# Side-chain replacements in a minibinder against a Novosphingobium DUF6894 protein

The binder covers a surface where strands, a helix and an aspartate-bearing loop meet on the target, a DUF6894 domain-containing protein from Novosphingobium. Aromatic and aliphatic side chains line this surface, with charged groups around them.

Target sequence: MALFFFHVQDGRAQDFDGVELPDIDAARKEAVRFAGYLIQQAAETFRPDELWSMRVCNERGARYMTLEFSVIDDPFMPA

Starting binder, 92 residues: GPFLSPREREKEEAKREIVRYLAEIFGEGLSPEELADFLEEAPEGKLLLNRYRIMKRLSNPSEEQKKRFVRMMARPYLPALLSFIEEKRRRR

Binder helix 3 lies across target Val8, Val19, Phe34 and Leu38, forming salt bridges with Asp17 and Glu30. Helix 4 meets target Phe34 and Tyr37, and helix 1 reaches Phe16. All structures and binding changes here are computed from predicted interfaces, and none is measured.

## 1. N50M

In the model, N50M appears to impair binding. Binder Asn50 hydrogen-bonds to target Asp15 and touches Val19. Methionine keeps Val19 and reaches Phe6 and Phe34, but cannot make that bond, while binder Met55 and Phe69 lose contacts. The added nonpolar contact probably fails to compensate.

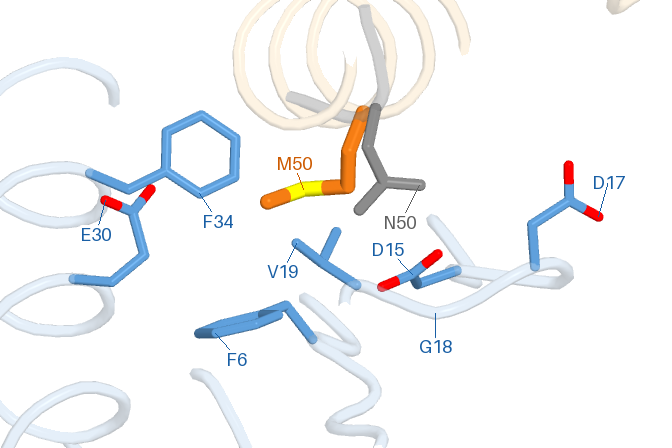
N50M near target Asp15, Val19 and Phe34, with the old side chain gray, the new one orange and target residues blue. Only one of the repeated predictions is pictured each time, with dashes for its possible hydrogen bonds; only those that persist from model to model count as bonds in the text.

## 2. N50F

The N50F mutant shows greatly reduced predicted binding. No reliable placement emerges, so its contacts are unknown. A rigid ring may be too bulky here, and it offers target Asp15 no hydrogen bond.

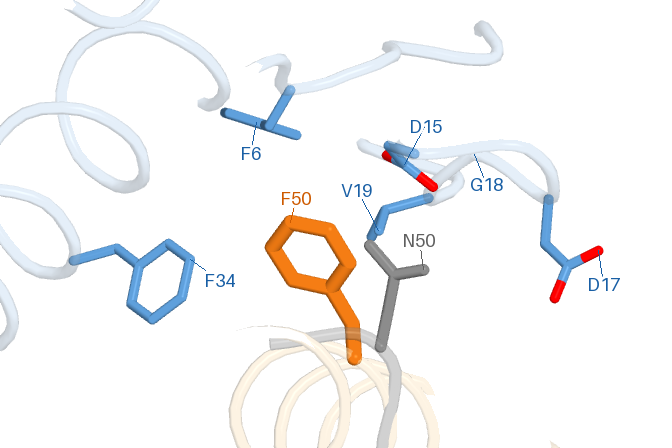
N50F beside target Phe6, Asp15 and Val19.

## 3. L47I, I54A and L58I

As a result of L47I, I54A and L58I, predicted affinity falls sharply. Binder Ile47 keeps target Val19 and adds Leu21, while Ile58 trades Gln9 and Ala13 for Gln14 and Phe34. Ala54 retains Phe34 but loses Val8 and Asp15. New polar contacts elsewhere do not rescue the mutant. Thinner central packing is a plausible cause, although no replacement is isolated.

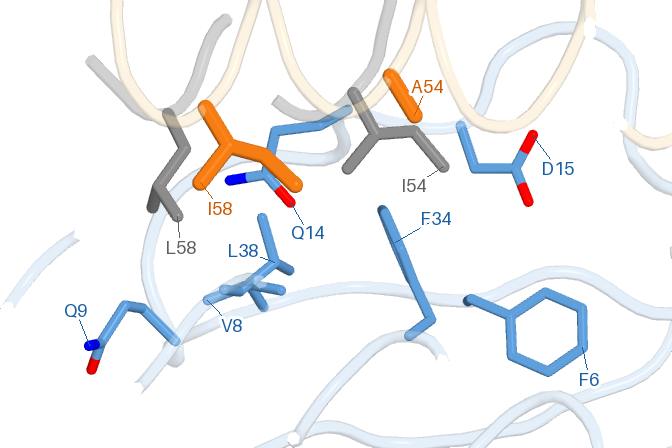
L58I and I54A with target Val8, Asp15, Phe34 and Leu38.

## 4. R7A, N50S and P76A

R7A, N50S and P76A may render the binder far less potent than the best design so far, by the model's estimate. Binder Ala7 loses target Phe16, and Ala76 only grazes Tyr37. Ser50 is polar but apparently too short to keep the Asp15 hydrogen bond. Binder Met72 also loses its backbone bond to Tyr37, so several losses could contribute.

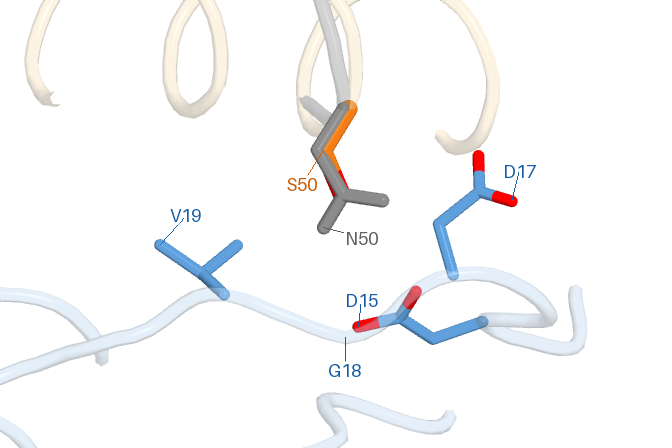
N50S near target Asp15, Gly18 and Val19.

## 5. R53I

As far as predicted binding goes, R53I is about neutral. Binder Arg53 forms a salt bridge with target Asp17, whereas isoleucine makes no lasting contact. Binder Lys11 now pairs with Asp17, which may offset the loss. The replacement is not retained.

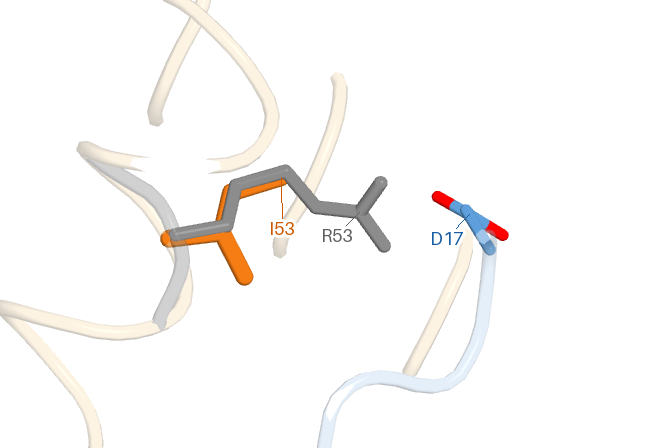
R53I beside target Asp17.

## 6. N50K, R51Y and L58A

Judged against the best design so far, N50K, R51Y and L58A confer much weaker predicted binding. The complex cannot be modelled with confidence. The replacements remove the binder side chains that bond to target Asp15 and Glu30, and shorten the one reaching Val8 and Leu38. Their separate effects are unresolved.

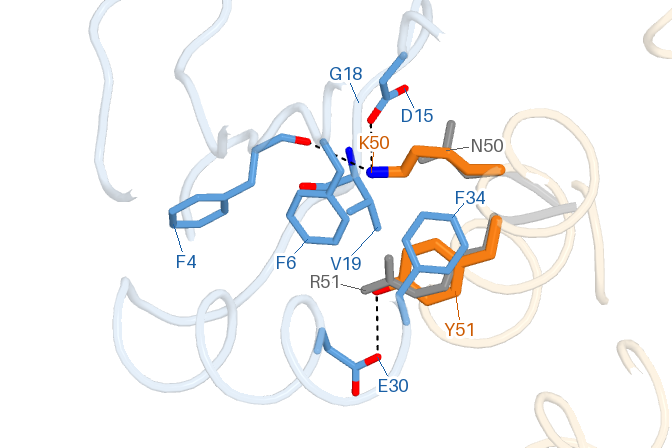
N50K and R51Y near target Asp15, Val19, Glu30 and Phe34.

## 7. L47I, I54A and L58F

L47I, I54A and L58F appear to impair predicted binding severely, leaving no dependable binding geometry. This mutant differs from mutant 3 only at binder position 58. Phenylalanine there does not rescue the other two replacements, perhaps because it cannot fill the space vacated by Ile54.

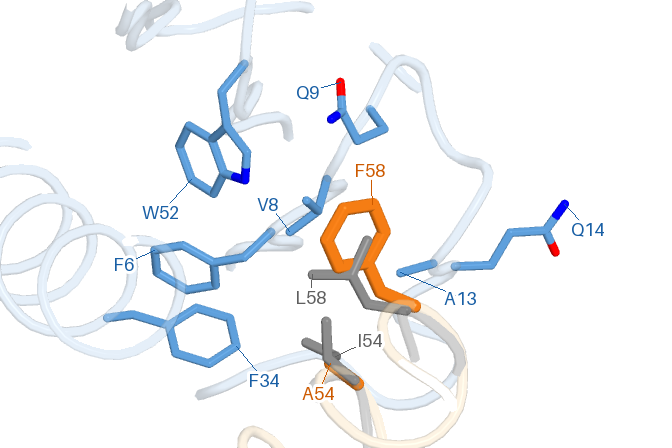
L58F and I54A with target Val8, Ala13 and Phe34.

## 8. R51Y

The R51Y mutant shows improved predicted binding and becomes the best design so far. Binder Arg51 forms a salt bridge with target Glu30 and rests against Phe34. Tyrosine keeps both partners, now hydrogen-bonding to Glu30, and adds Phe6. Elsewhere, binder Lys11 gains the Asp17 salt bridge and Met72 loses its backbone bond to Tyr37.

An uncharged side chain with a polar tip may suit this boundary between aromatic and acidic residues. The result also suggests that mutant 6 suffers from its other replacements.

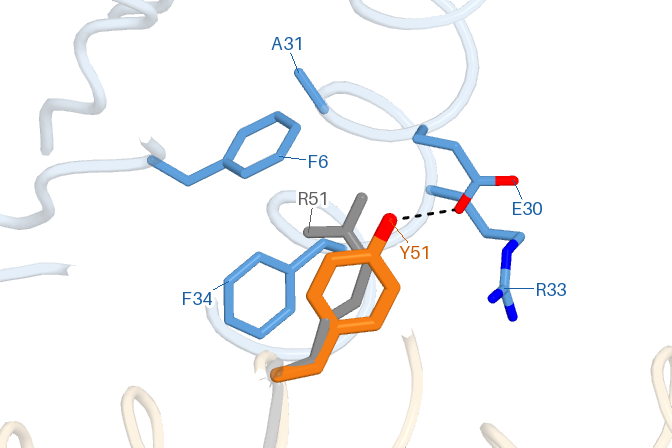
R51Y with target Phe6, Glu30 and Phe34.

## 9. R57A

With R57A, predicted affinity roughly holds. Alanine keeps target Ala13 but gives up Phe16 and a hydrogen bond to the Gln14 backbone, while binder Ile54 gains Phe6. The arginine's loop contacts thus seem dispensable, though the replacement is not carried forward.

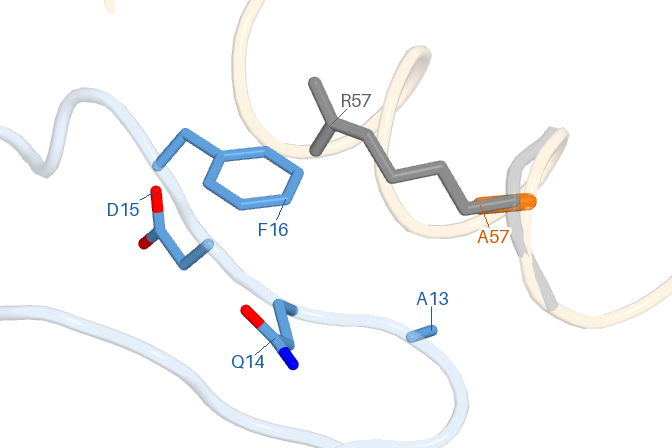
R57A beside target Ala13, Gln14 and Phe16.

## 10. R68H

R68H is expected to leave the binder about as potent as the best design so far. Binder Arg68 merely brushes target Tyr37, and histidine makes no persistent contact, so little changes. Arginine stays.

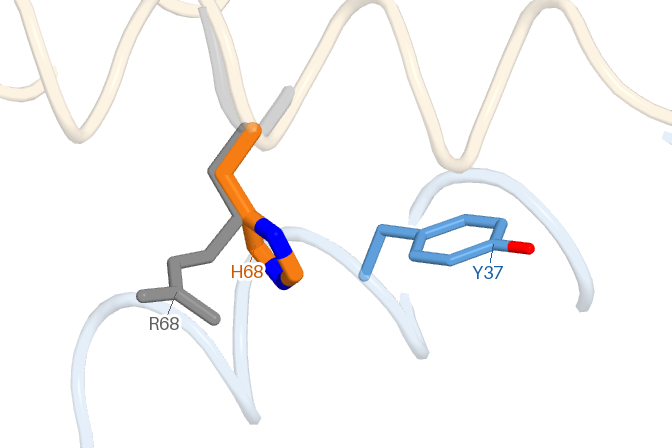
R68H near target Tyr37.

## 11. P43Q, Y51Q and R68H

For predicted binding, the combination of P43Q, Y51Q and R68H is beneficial, and all three are carried forward. Binder Gln43 lightly approaches target Met1 and Glu20 to Pro22, where proline had no steady partner. Gln51 keeps Phe34 but gives up Phe6 and Glu30, which binder Ile54 and Leu47, respectively, now touch.

Binder His68 lies against target Tyr37 and hydrogen-bonds to it, and Phe69 adds a backbone bond there, while Met55 loses Gln41. A firmer hold on Tyr37 may explain the gain. However, R68H alone is neutral, and no single replacement can be credited.

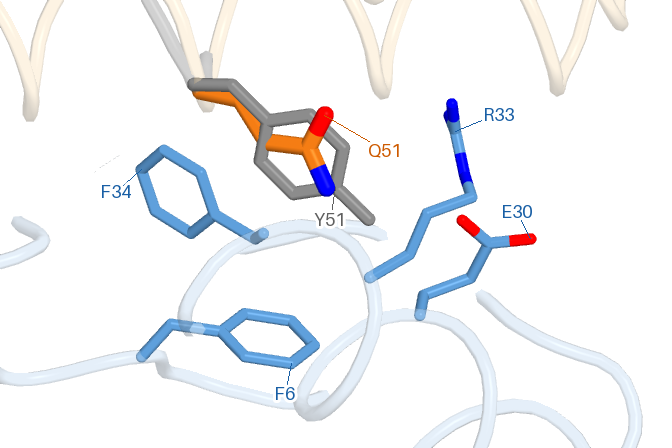
Y51Q with target Phe6, Glu30 and Phe34.

## 12. N50P, I54L and Y77F

Against the new best design, N50P, I54L and Y77F confer greatly diminished predicted binding. Binder Pro50 touches target Asp17 and Val19 but loses the Asp15 hydrogen bond, and proline can distort a helix. Leu54 exchanges Val8 for Ala13 and Gln14. Phe77 lacks the hydroxyl of Tyr77 and loses its hydrogen bonds to Glu30 and Arg33. Any of these changes could contribute.

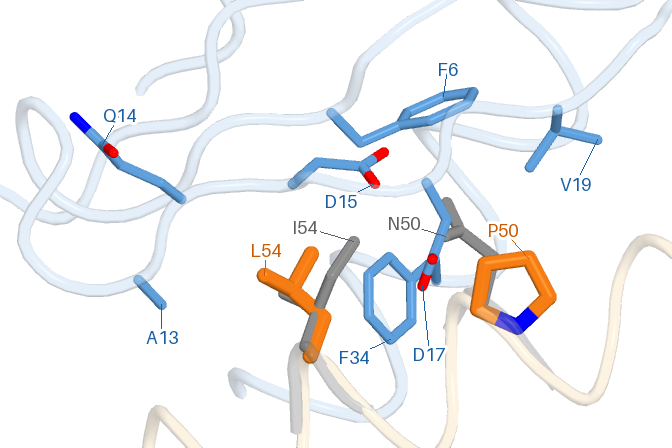
I54L and N50P near target Phe6, Asp15, Val19 and Phe34.

## 13. K11N, I54K and Q65Y

K11N, I54K and Q65Y appear to weaken predicted binding drastically, and no trustworthy complex results. Binder Lys11 had paired with target Asp17, and Gln65 had only skimmed Tyr37. Lysine at 54 would put a charge among target Phe6, Val8 and Phe34, a likely but unisolated penalty.

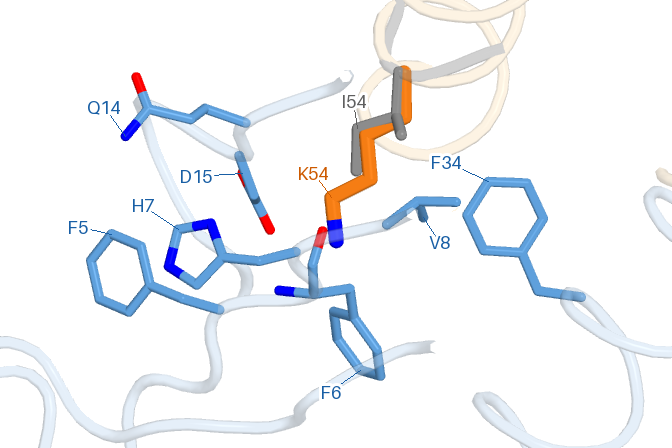
I54K, laid onto the earlier design's pose, with target Phe6, Val8, Asp15 and Phe34.

## 14. G1L, Q51N and H68R

The mutant carrying G1L, Q51N and H68R shows reduced predicted binding. Binder position 1 has no stable target contact either way, and Asn51 still meets target Phe34. The clearest change is that Arg68 loses histidine's hydrogen bond and close contact with Tyr37, suggesting that His68 matters in this background.

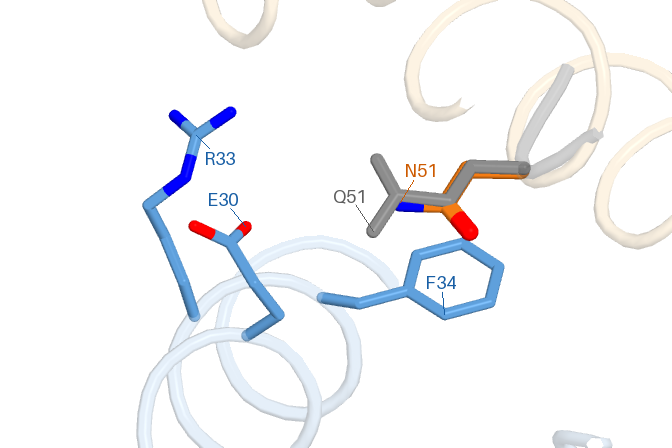
Q51N beside target Glu30, Arg33 and Phe34.

## 15. Q51F

As a result of Q51F, predicted affinity drops steeply. Binder Gln51 rests against target Phe34, but the mutant has no convincing docked arrangement, so contacts cannot explain the drop. Since tyrosine was favorable earlier, a missing polar tip near target Glu30 may matter more than ring size.

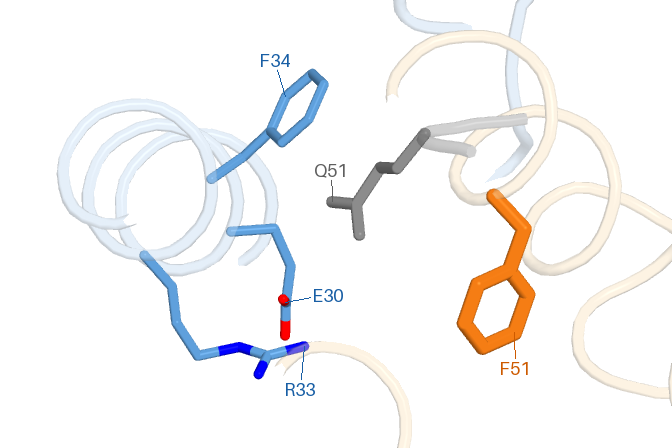
Q51F, laid onto the earlier design's pose, with target Glu30, Arg33 and Phe34.

## 16. Q51W, R53Q and M73F

Q51W, R53Q and M73F are predicted to render the binder less potent. Binder Trp51 keeps target Phe34 and adds target Phe6, Glu30, Ala31 and Met54, without a hydrogen bond. Gln53 loses the Asp17 salt bridge, Phe73 reproduces methionine's contacts, and binder Met55 shifts from Leu38 to Phe34. Broader contact does not secure a gain, and the cause remains unresolved.

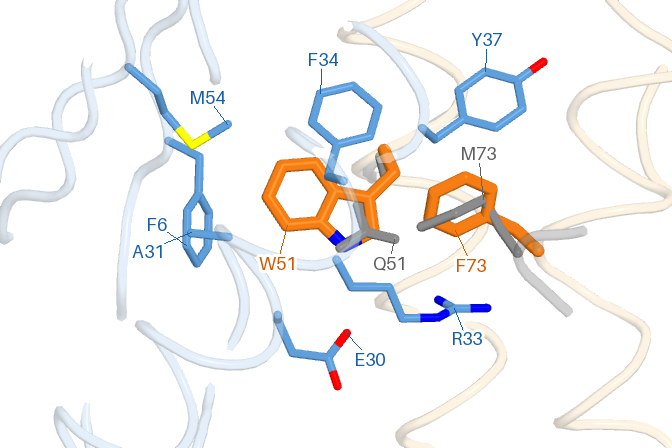
Q51W and M73F with target Phe6, Glu30, Arg33, Phe34 and Tyr37.

## The best design and the target's preferences

Mutant 11 is the best design overall. It differs from the start by P43Q, R51Q and R68H, and has far better predicted binding and a confidently modelled interface.

Final sequence: GPFLSPREREKEEAKREIVRYLAEIFGEGLSPEELADFLEEAQEGKLLLNQYRIMKRLSNPSEEQKKHFVRMMARPYLPALLSFIEEKRRRR

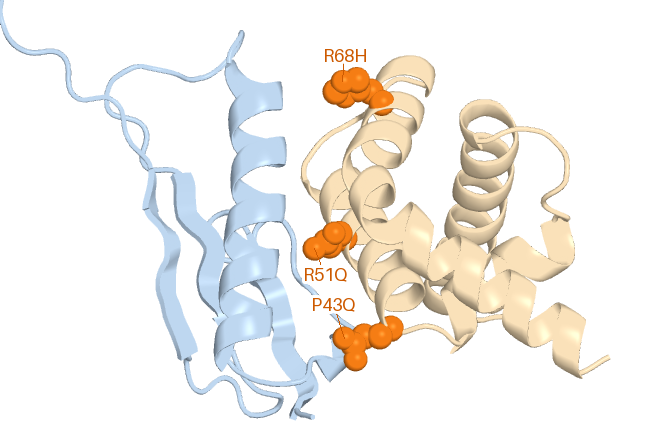
The final complex, with the target pale blue, the binder pale orange and side chains that differ from the start as orange spheres.

The predictions favor aliphatic binder residues, Ile54 and Leu58, over target Phe6, Val8, Phe34 and Leu38, although both were replaced only in combinations. They favor Asn50 as a compact hydrogen-bond partner for target Asp15, and an uncharged, polar-tipped residue at 51, glutamine or tyrosine, beside Phe34.

On helix 4, the favored arrangement surrounds target Tyr37 with His68, Phe69, Met72 and Met73, while the Tyr77 hydroxyl engages Glu30 and Arg33. Binder Arg53 and Arg57 each seem replaceable, with Lys11 available to pair with target Asp17.

The predictions most clearly disfavor methionine or phenylalanine at 50 and phenylalanine at 51. Combined replacements also argue against shrinking 54 or 58, placing a charge at 54, or removing the hydroxyl at 77.